Side-chain swaps in a minibinder against a bacterial glutamine amidotransferase domain

The target was a bacterial protein containing a glutamine amidotransferase domain. Its site comprised a β-strand, the following loop and a helix near the C-terminus, and the binder was a 65-residue miniprotein. All structures and binding outcomes here were computed by structure prediction, and none was measured experimentally.

Target sequence: MGIFEEKVKRFQPSADNQMHLKVPQMGWNNIHSLKTDLFKGVAENSYCYFVHGYYASLGEHSIATTDYVLPYSSALHKNNFYGVQFHPEKSAAVGETILRNFIEL

Starting binder: QNFPAYEKVKRFPAKGGKQIYVIKAENPLVIRAIDGKARYLIINGDPTDEDFERLAAIIERIVNQ

Predicted starting complex, target first:
Amino acid sequence: MGIFEEKVKRFQPSADNQMHLKVPQMGWNNIHSLKTDLFKGVAENSYCYFVHGYYASLGEHSIATTDYVLPYSSALHKNNFYGVQFHPEKSAAVGETILRNFIEL
Amino acid sequence: QNFPAYEKVKRFPAKGGKQIYVIKAENPLVIRAIDGKARYLIINGDPTDEDFERLAAIIERIVNQ
């Protein structure tokens, strides 16, 4: 049982899109539906770098969404805990902005 | 206080005497808050140890500005 109630699942491409999507996700993808001051100064659909085959489902603690196979939580927030699925250290200026925001919250 | 027993946790000072913790999660972790005023960032993207050290260096630079 983790800190967040959102479920951790493995990406399972549907028959409709199995030929296009690889697991694990590796590469740049956008983040959208951004919530909280963690993303202050970050535009909707900014790009971050992802390398993972498992994801957290969308739920009440979702503060960012990414679409790969399906929409999922690319960031979560509950109380004094923040979780991110992307690699801020590989996400260039967007990643550094997110880290600066986290430090300054 | 008990923190995860491996080198995948970094601690940094923040404003007002608070602490920031950054955690490399290999699996969902059960974390018992040691300091209710601390702030935690959990990296679920499974960074390598080198990636995690690079992340920590970026944070260190920002904190020391």

Initially, the binder's fourth strand paired with the target's strand through backbone hydrogen bonds to Asn80, Tyr82 and Val84. The binder's helix lay against target Glu89 and Lys90 in the loop, and Glu96, Leu99, Arg100 and Ile103 in the helix. Each mutant carried one swap and was compared with the working design, the best obtained up to that point.

(1) G45V replaced a binder loop glycine whose backbone hydrogen-bonded to target His87. The swap was predicted to be beneficial, and the mutant became the working design. Val45 packed against His87 in place of that bond. Elsewhere, binder Ile31 and Ala33 settled onto target Phe102, and binder Lys18 bonded to the backbone of target Ile103. A compact hydrophobic side chain may have helped seat the whole binder.

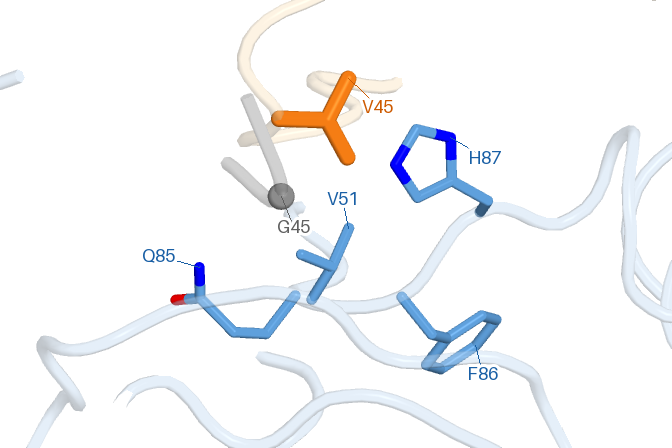
G45V near target Gln85, Phe86 and His87, with the old side chain in gray, the new one in orange and target residues in blue. Dashes in these pictures mark polar contacts in a single prediction; the discussion ignores those that don't recur across predictions.

(2) P47I altered a binder loop proline that had no consistent target contact. Predicted binding was reduced. Ile47 reached target His87, but the binder shifted, and its Ile31 and Ala33 left target Phe102. The proline's rigidity may have held the loop in a useful shape.

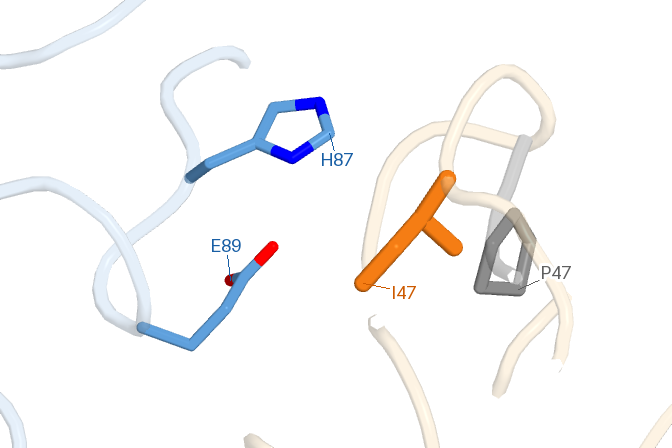
P47I with target His87 and Glu89.

(3) A33Q enlarged an alanine in the binder's third strand that rested on target Phe102. This was predicted to be strongly deleterious. Gln33 found no steady partner, and binder Ile31 also lost Phe102. A long polar side chain probably fitted poorly where a methyl group had met the aromatic ring.

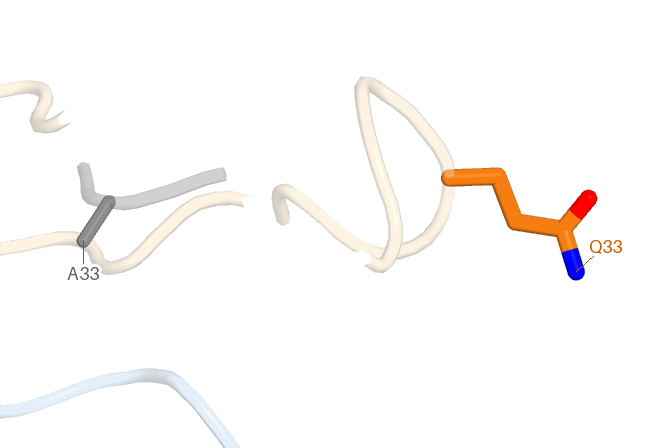
A33Q, with the old binder laid onto the new pose and no target residue near enough to draw.

(4) V45Y put an aromatic ring in place of the binder valine touching target His87. The swap was expected to reduce affinity. Tyr45 packed against target Phe86, His87 and Pro88 and hydrogen-bonded to Glu89, yet the binder moved and its third strand left target Phe102. The position apparently had room for valine but could take tyrosine only at a cost elsewhere.

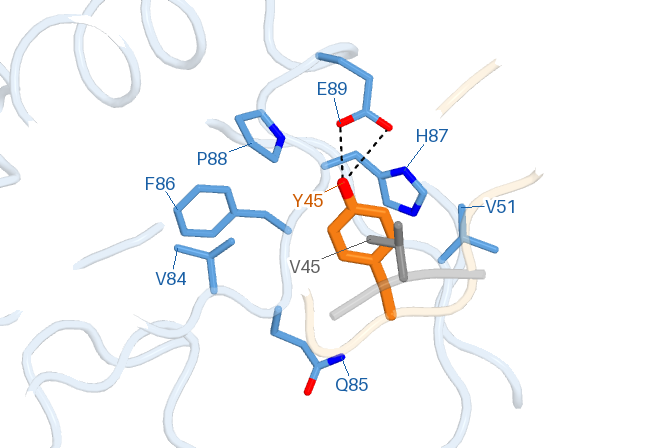
V45Y beside target Phe86, His87, Pro88 and Glu89.

(5) R61Q removed the charge from a binder helix arginine that formed a salt bridge with target Glu96. Predicted binding was essentially unchanged, and the swap was not kept. Gln61 had no lasting target contact, suggesting that the bridge contributed little, as is common for ion pairs exposed to water.

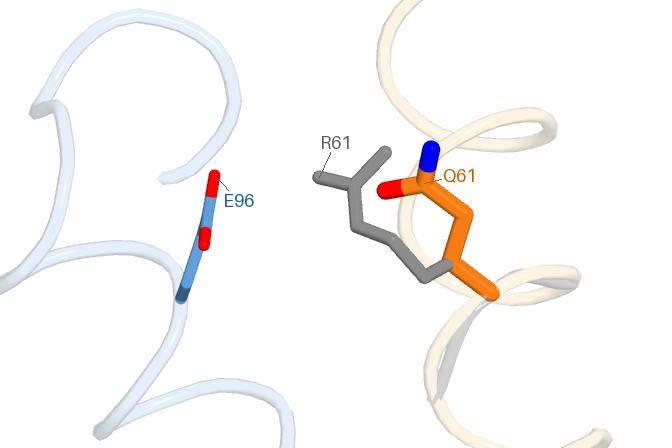
R61Q with target Glu96.

(6) R61K exchanged the same binder arginine, the partner of target Glu96, for another basic residue. The change was predicted to be neutral. Lys61 preserved the salt bridge, but since glutamine had served equally well, this position seemed to demand little. Arginine stayed.

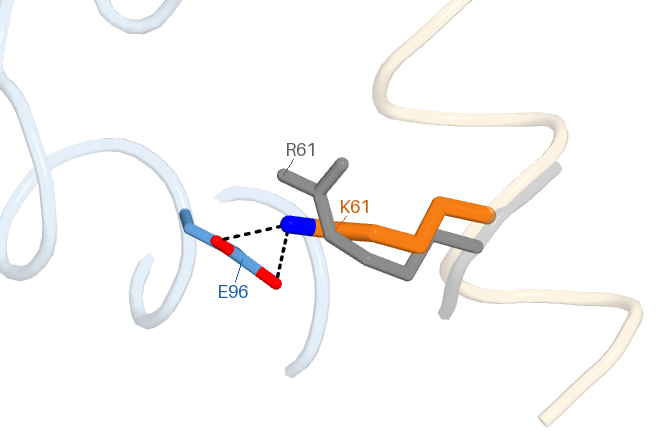
R61K with target Glu96.

(7) I31A shortened an isoleucine in the binder's third strand that packed against target Phe102. It was predicted to be severely damaging. The binder changed position, Ala31 only grazed target Ile3 and Phe81, and binder Ala33 also came off Phe102. The isoleucine's hydrophobic bulk probably anchored this strand.

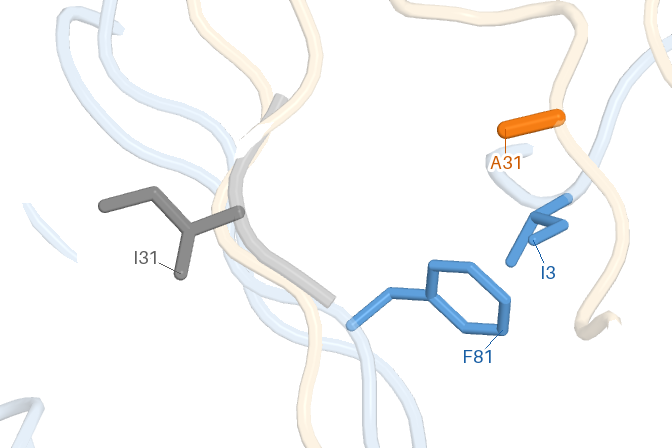
I31A with target Ile3 and Phe81, the old binder laid onto the new pose.

(8) K18A truncated a lysine in the binder's second strand that hydrogen-bonded to the backbone of target Ile103. The swap was predicted to be tolerated, though it was not adopted. Ala18 made no steady contact, and binder Arg39 lost its bond to the backbone of target Leu105. Both bonds therefore appeared dispensable.

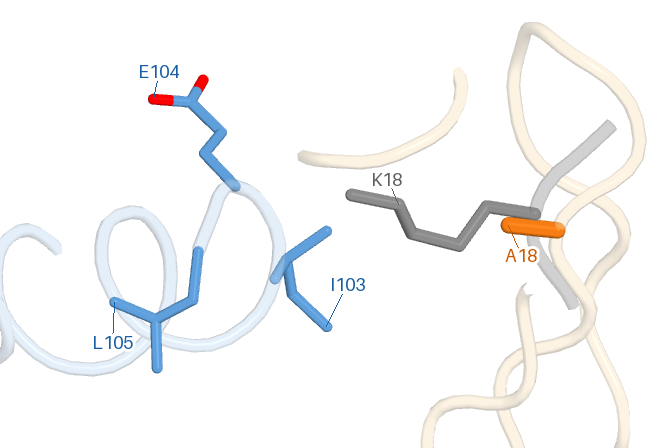
K18A near target Ile103, Glu104 and Leu105.

(9) I43Y changed an isoleucine in the binder's fourth strand that lay against target Val84 and Pro88. A reduction in affinity was predicted. Tyr43 retained those contacts and added target His87 and a hydrogen bond to Glu89, but binder Asn44 lost its backbone bonds to target Val84 and Gln85. The larger ring may have pried open the end of the strand pairing.

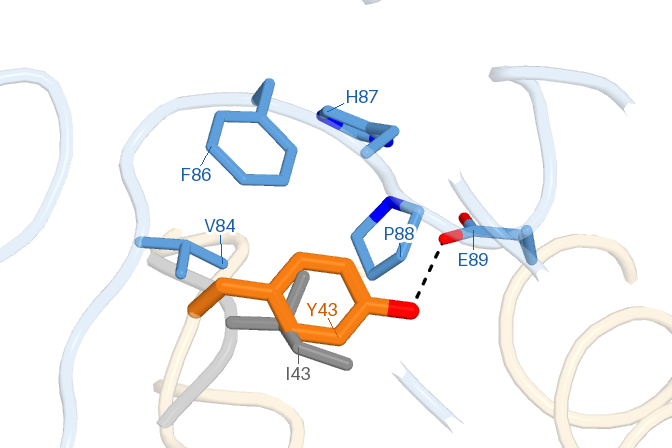
I43Y among target Val84, Phe86, His87, Pro88 and Glu89.

(10) R54D reversed the charge of a binder helix arginine that packed against target Glu89. Predicted binding was greatly reduced. Asp54 scarcely reached Glu89, and binder Ile31 and Ala33 lost target Phe102. With binder Asp51 already near that glutamate, another carboxylate probably added repulsion, although the loss of side-chain length may also have mattered.

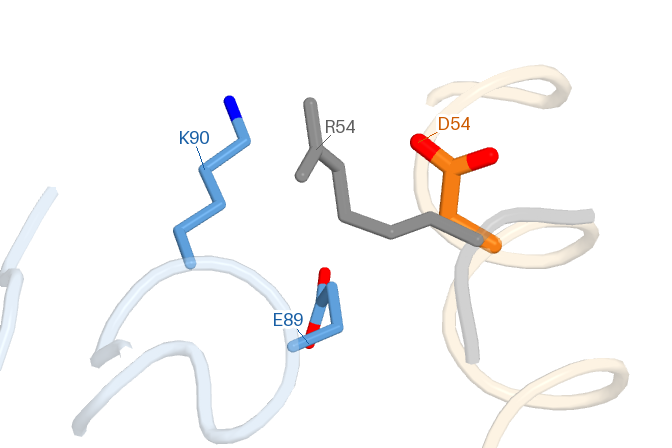
R54D with target Glu89 and Lys90.

(11) P28E replaced a proline in the binder's third strand that made no steady contact with the target. The swap was expected to enhance affinity, and this mutant became the working design, carrying G45V with it. Glu28 gained no consistent partner either, so the contacts did not explain the result. One possibility is that restoring the backbone amide hydrogen, which proline lacks, favored the binder's own sheet.

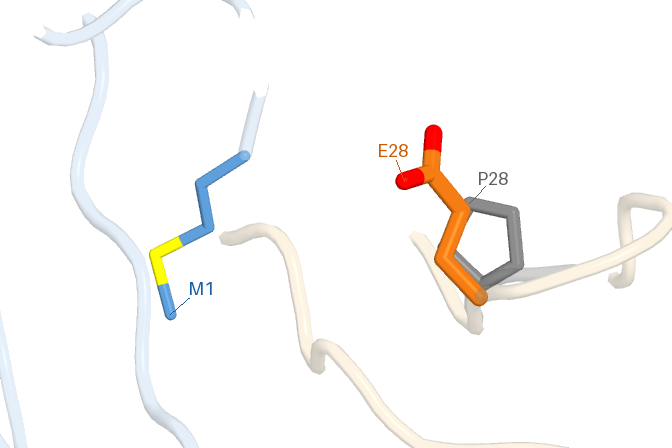
P28E with target Met1.

(12) Q65N shortened the binder's C-terminal glutamine, which hydrogen-bonded to target Arg100. The effect was predicted to be neutral, and glutamine was retained. Asn65 did not maintain the bond, which probably counted for little at a mobile chain end.

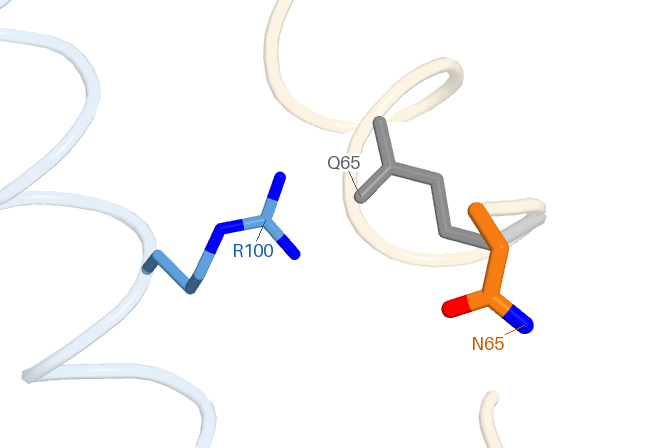
Q65N with target Arg100.

(13) L55Y enlarged a binder helix leucine that sat against target Glu89 and Leu99. This swap was predicted to be deleterious. Tyr55 kept both contacts and hydrogen-bonded to Glu89, while binder Ile59 lost target Leu99. The ring may have crowded the packing between the two helices.

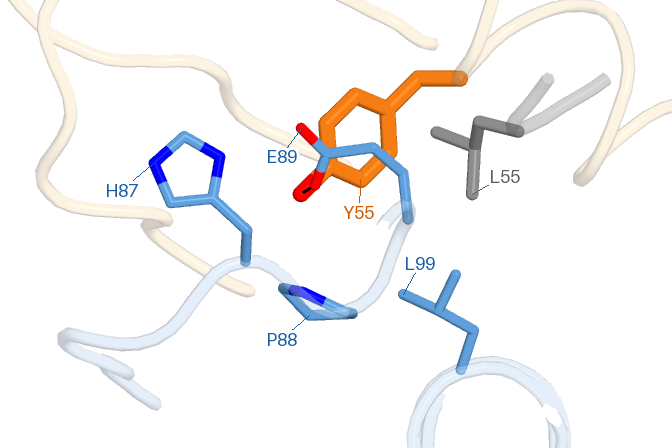
L55Y among target His87, Pro88, Glu89 and Leu99.

(14) L55V instead shortened that binder leucine, which touched target Glu89 and Leu99. Predicted binding stayed about the same, so leucine remained. Val55 reached only Glu89, but binder Ile58 took up contact with target Leu99. Neighboring residues could apparently make up for a smaller side chain more easily than accommodate a larger one.

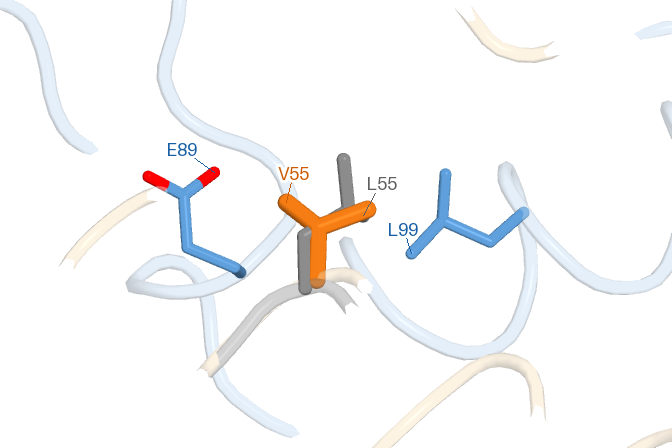
L55V with target Glu89 and Leu99.

(15) I42V trimmed a residue in the binder's fourth strand whose backbone paired with target Tyr82 and Val84. It was predicted to be tolerated, without an advantage that would carry it forward. Val42 made the same hydrogen bonds, presumably because both β-branched residues suit a strand.

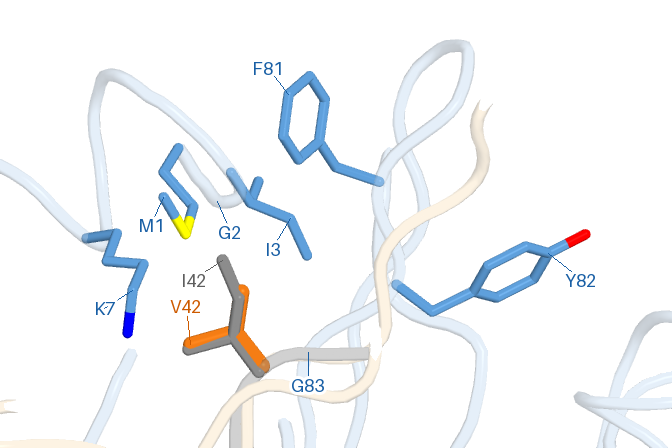
I42V near target Met1, Ile3, Phe81, Tyr82 and Gly83.

(16) Y40L replaced a binder tyrosine on the same strand, which shared backbone bonds with target Asn80 and Tyr82 and packed against Phe81. No appreciable change in affinity was expected, and the working design kept tyrosine. Leu40 preserved all these contacts, suggesting that neither the ring nor its hydroxyl was required.

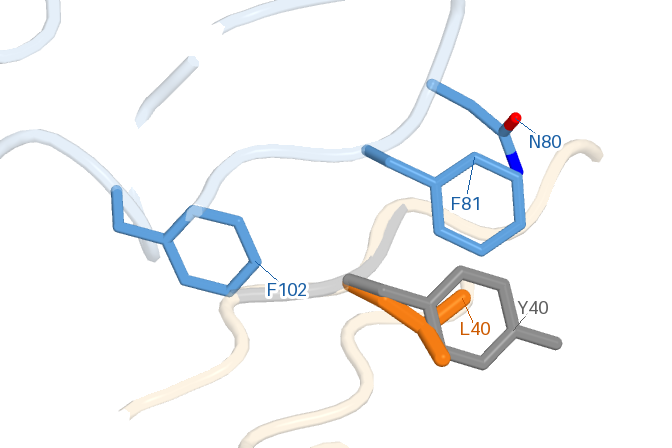
Y40L with target Asn80, Phe81 and Phe102.

(17) I59V removed a methyl group from a binder helix isoleucine touching target Leu99 and Ile103. The swap was predicted to be neutral and was set aside. Val59 held only Ile103, while binder Ile58 again picked up target Leu99, which plausibly offset the loss.

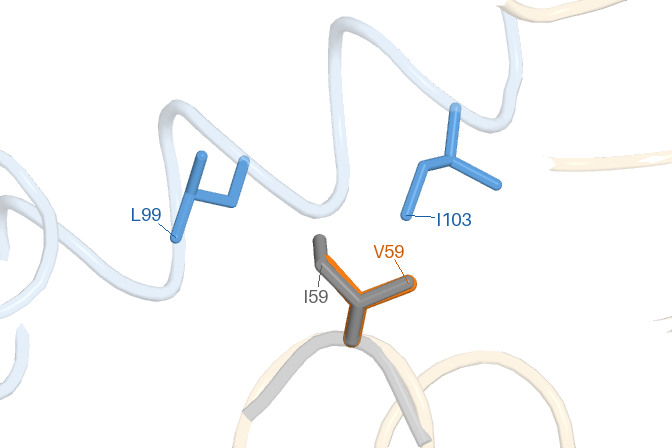
I59V with target Leu99 and Ile103.

(18) R61K revisited the binder arginine bridged to target Glu96, now with P28E present. Predicted binding was again unchanged, and arginine was kept. Lys61 formed the bridge, and binder Ile58 traded target Glu96 for Leu99. The result agreed with the earlier signs that this was a permissive position.

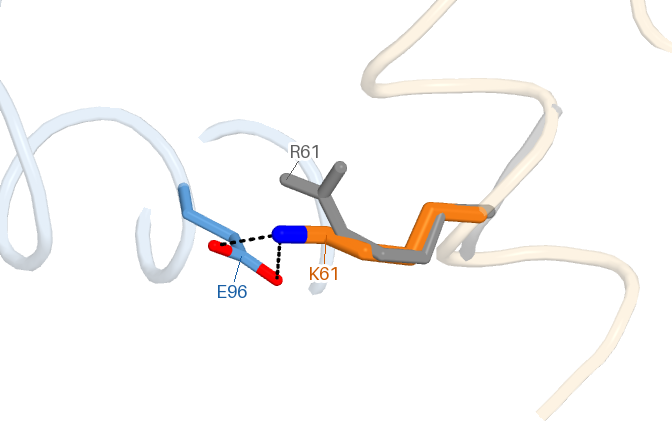
R61K and target Glu96.

The best design overall combined G45V and P28E. Its predicted binding was greatly improved over the start, and its interface was modelled with confidence.

Final binder: QNFPAYEKVKRFPAKGGKQIYVIKAENELVIRAIDGKARYLIINVDPTDEDFERLAAIIERIVNQ

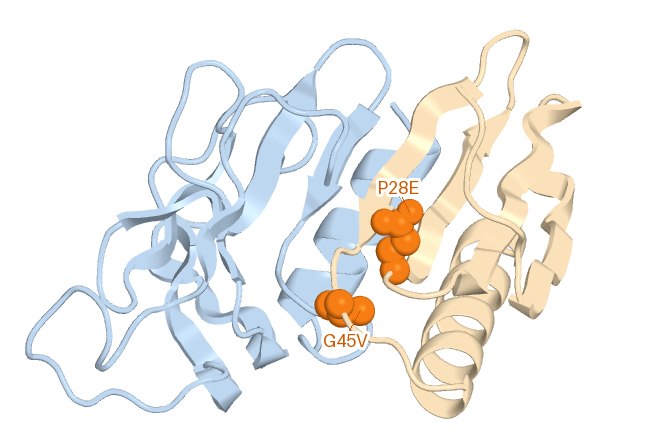
The final complex, with the target in pale blue, the binder in pale orange and the side chains that differ from the start as orange spheres.

Taken together, the predictions favored a binder that paired its backbone with target Asn80, Tyr82 and Val84 while covering target Phe102 with a bulky hydrophobic residue at binder position 31 and a small one at 33. The third strand lost its hold on Phe102 in all three of the most damaging mutants. Binder Arg39, Leu41 and Ile62 also lined the interface but were not varied.

Along the target's loop, the predictions favored moderate aliphatic side chains, with valine at binder position 45 and isoleucine at 43, together with arginine over aspartate at 54, next to target Glu89. In the binder itself, they favored proline at 47 and glutamate over proline at 28. Valine sufficed at binder positions 42, 55 and 59, as did leucine at 40, and the polar contacts of binder Lys18, Arg61 and Gln65 could each be given up. The changes to avoid were shrinking binder position 31, a long polar residue at 33, an acid at 54, and tyrosine at 43, 45 or 55, where predicted binding fell each time despite a new hydrogen bond to target Glu89.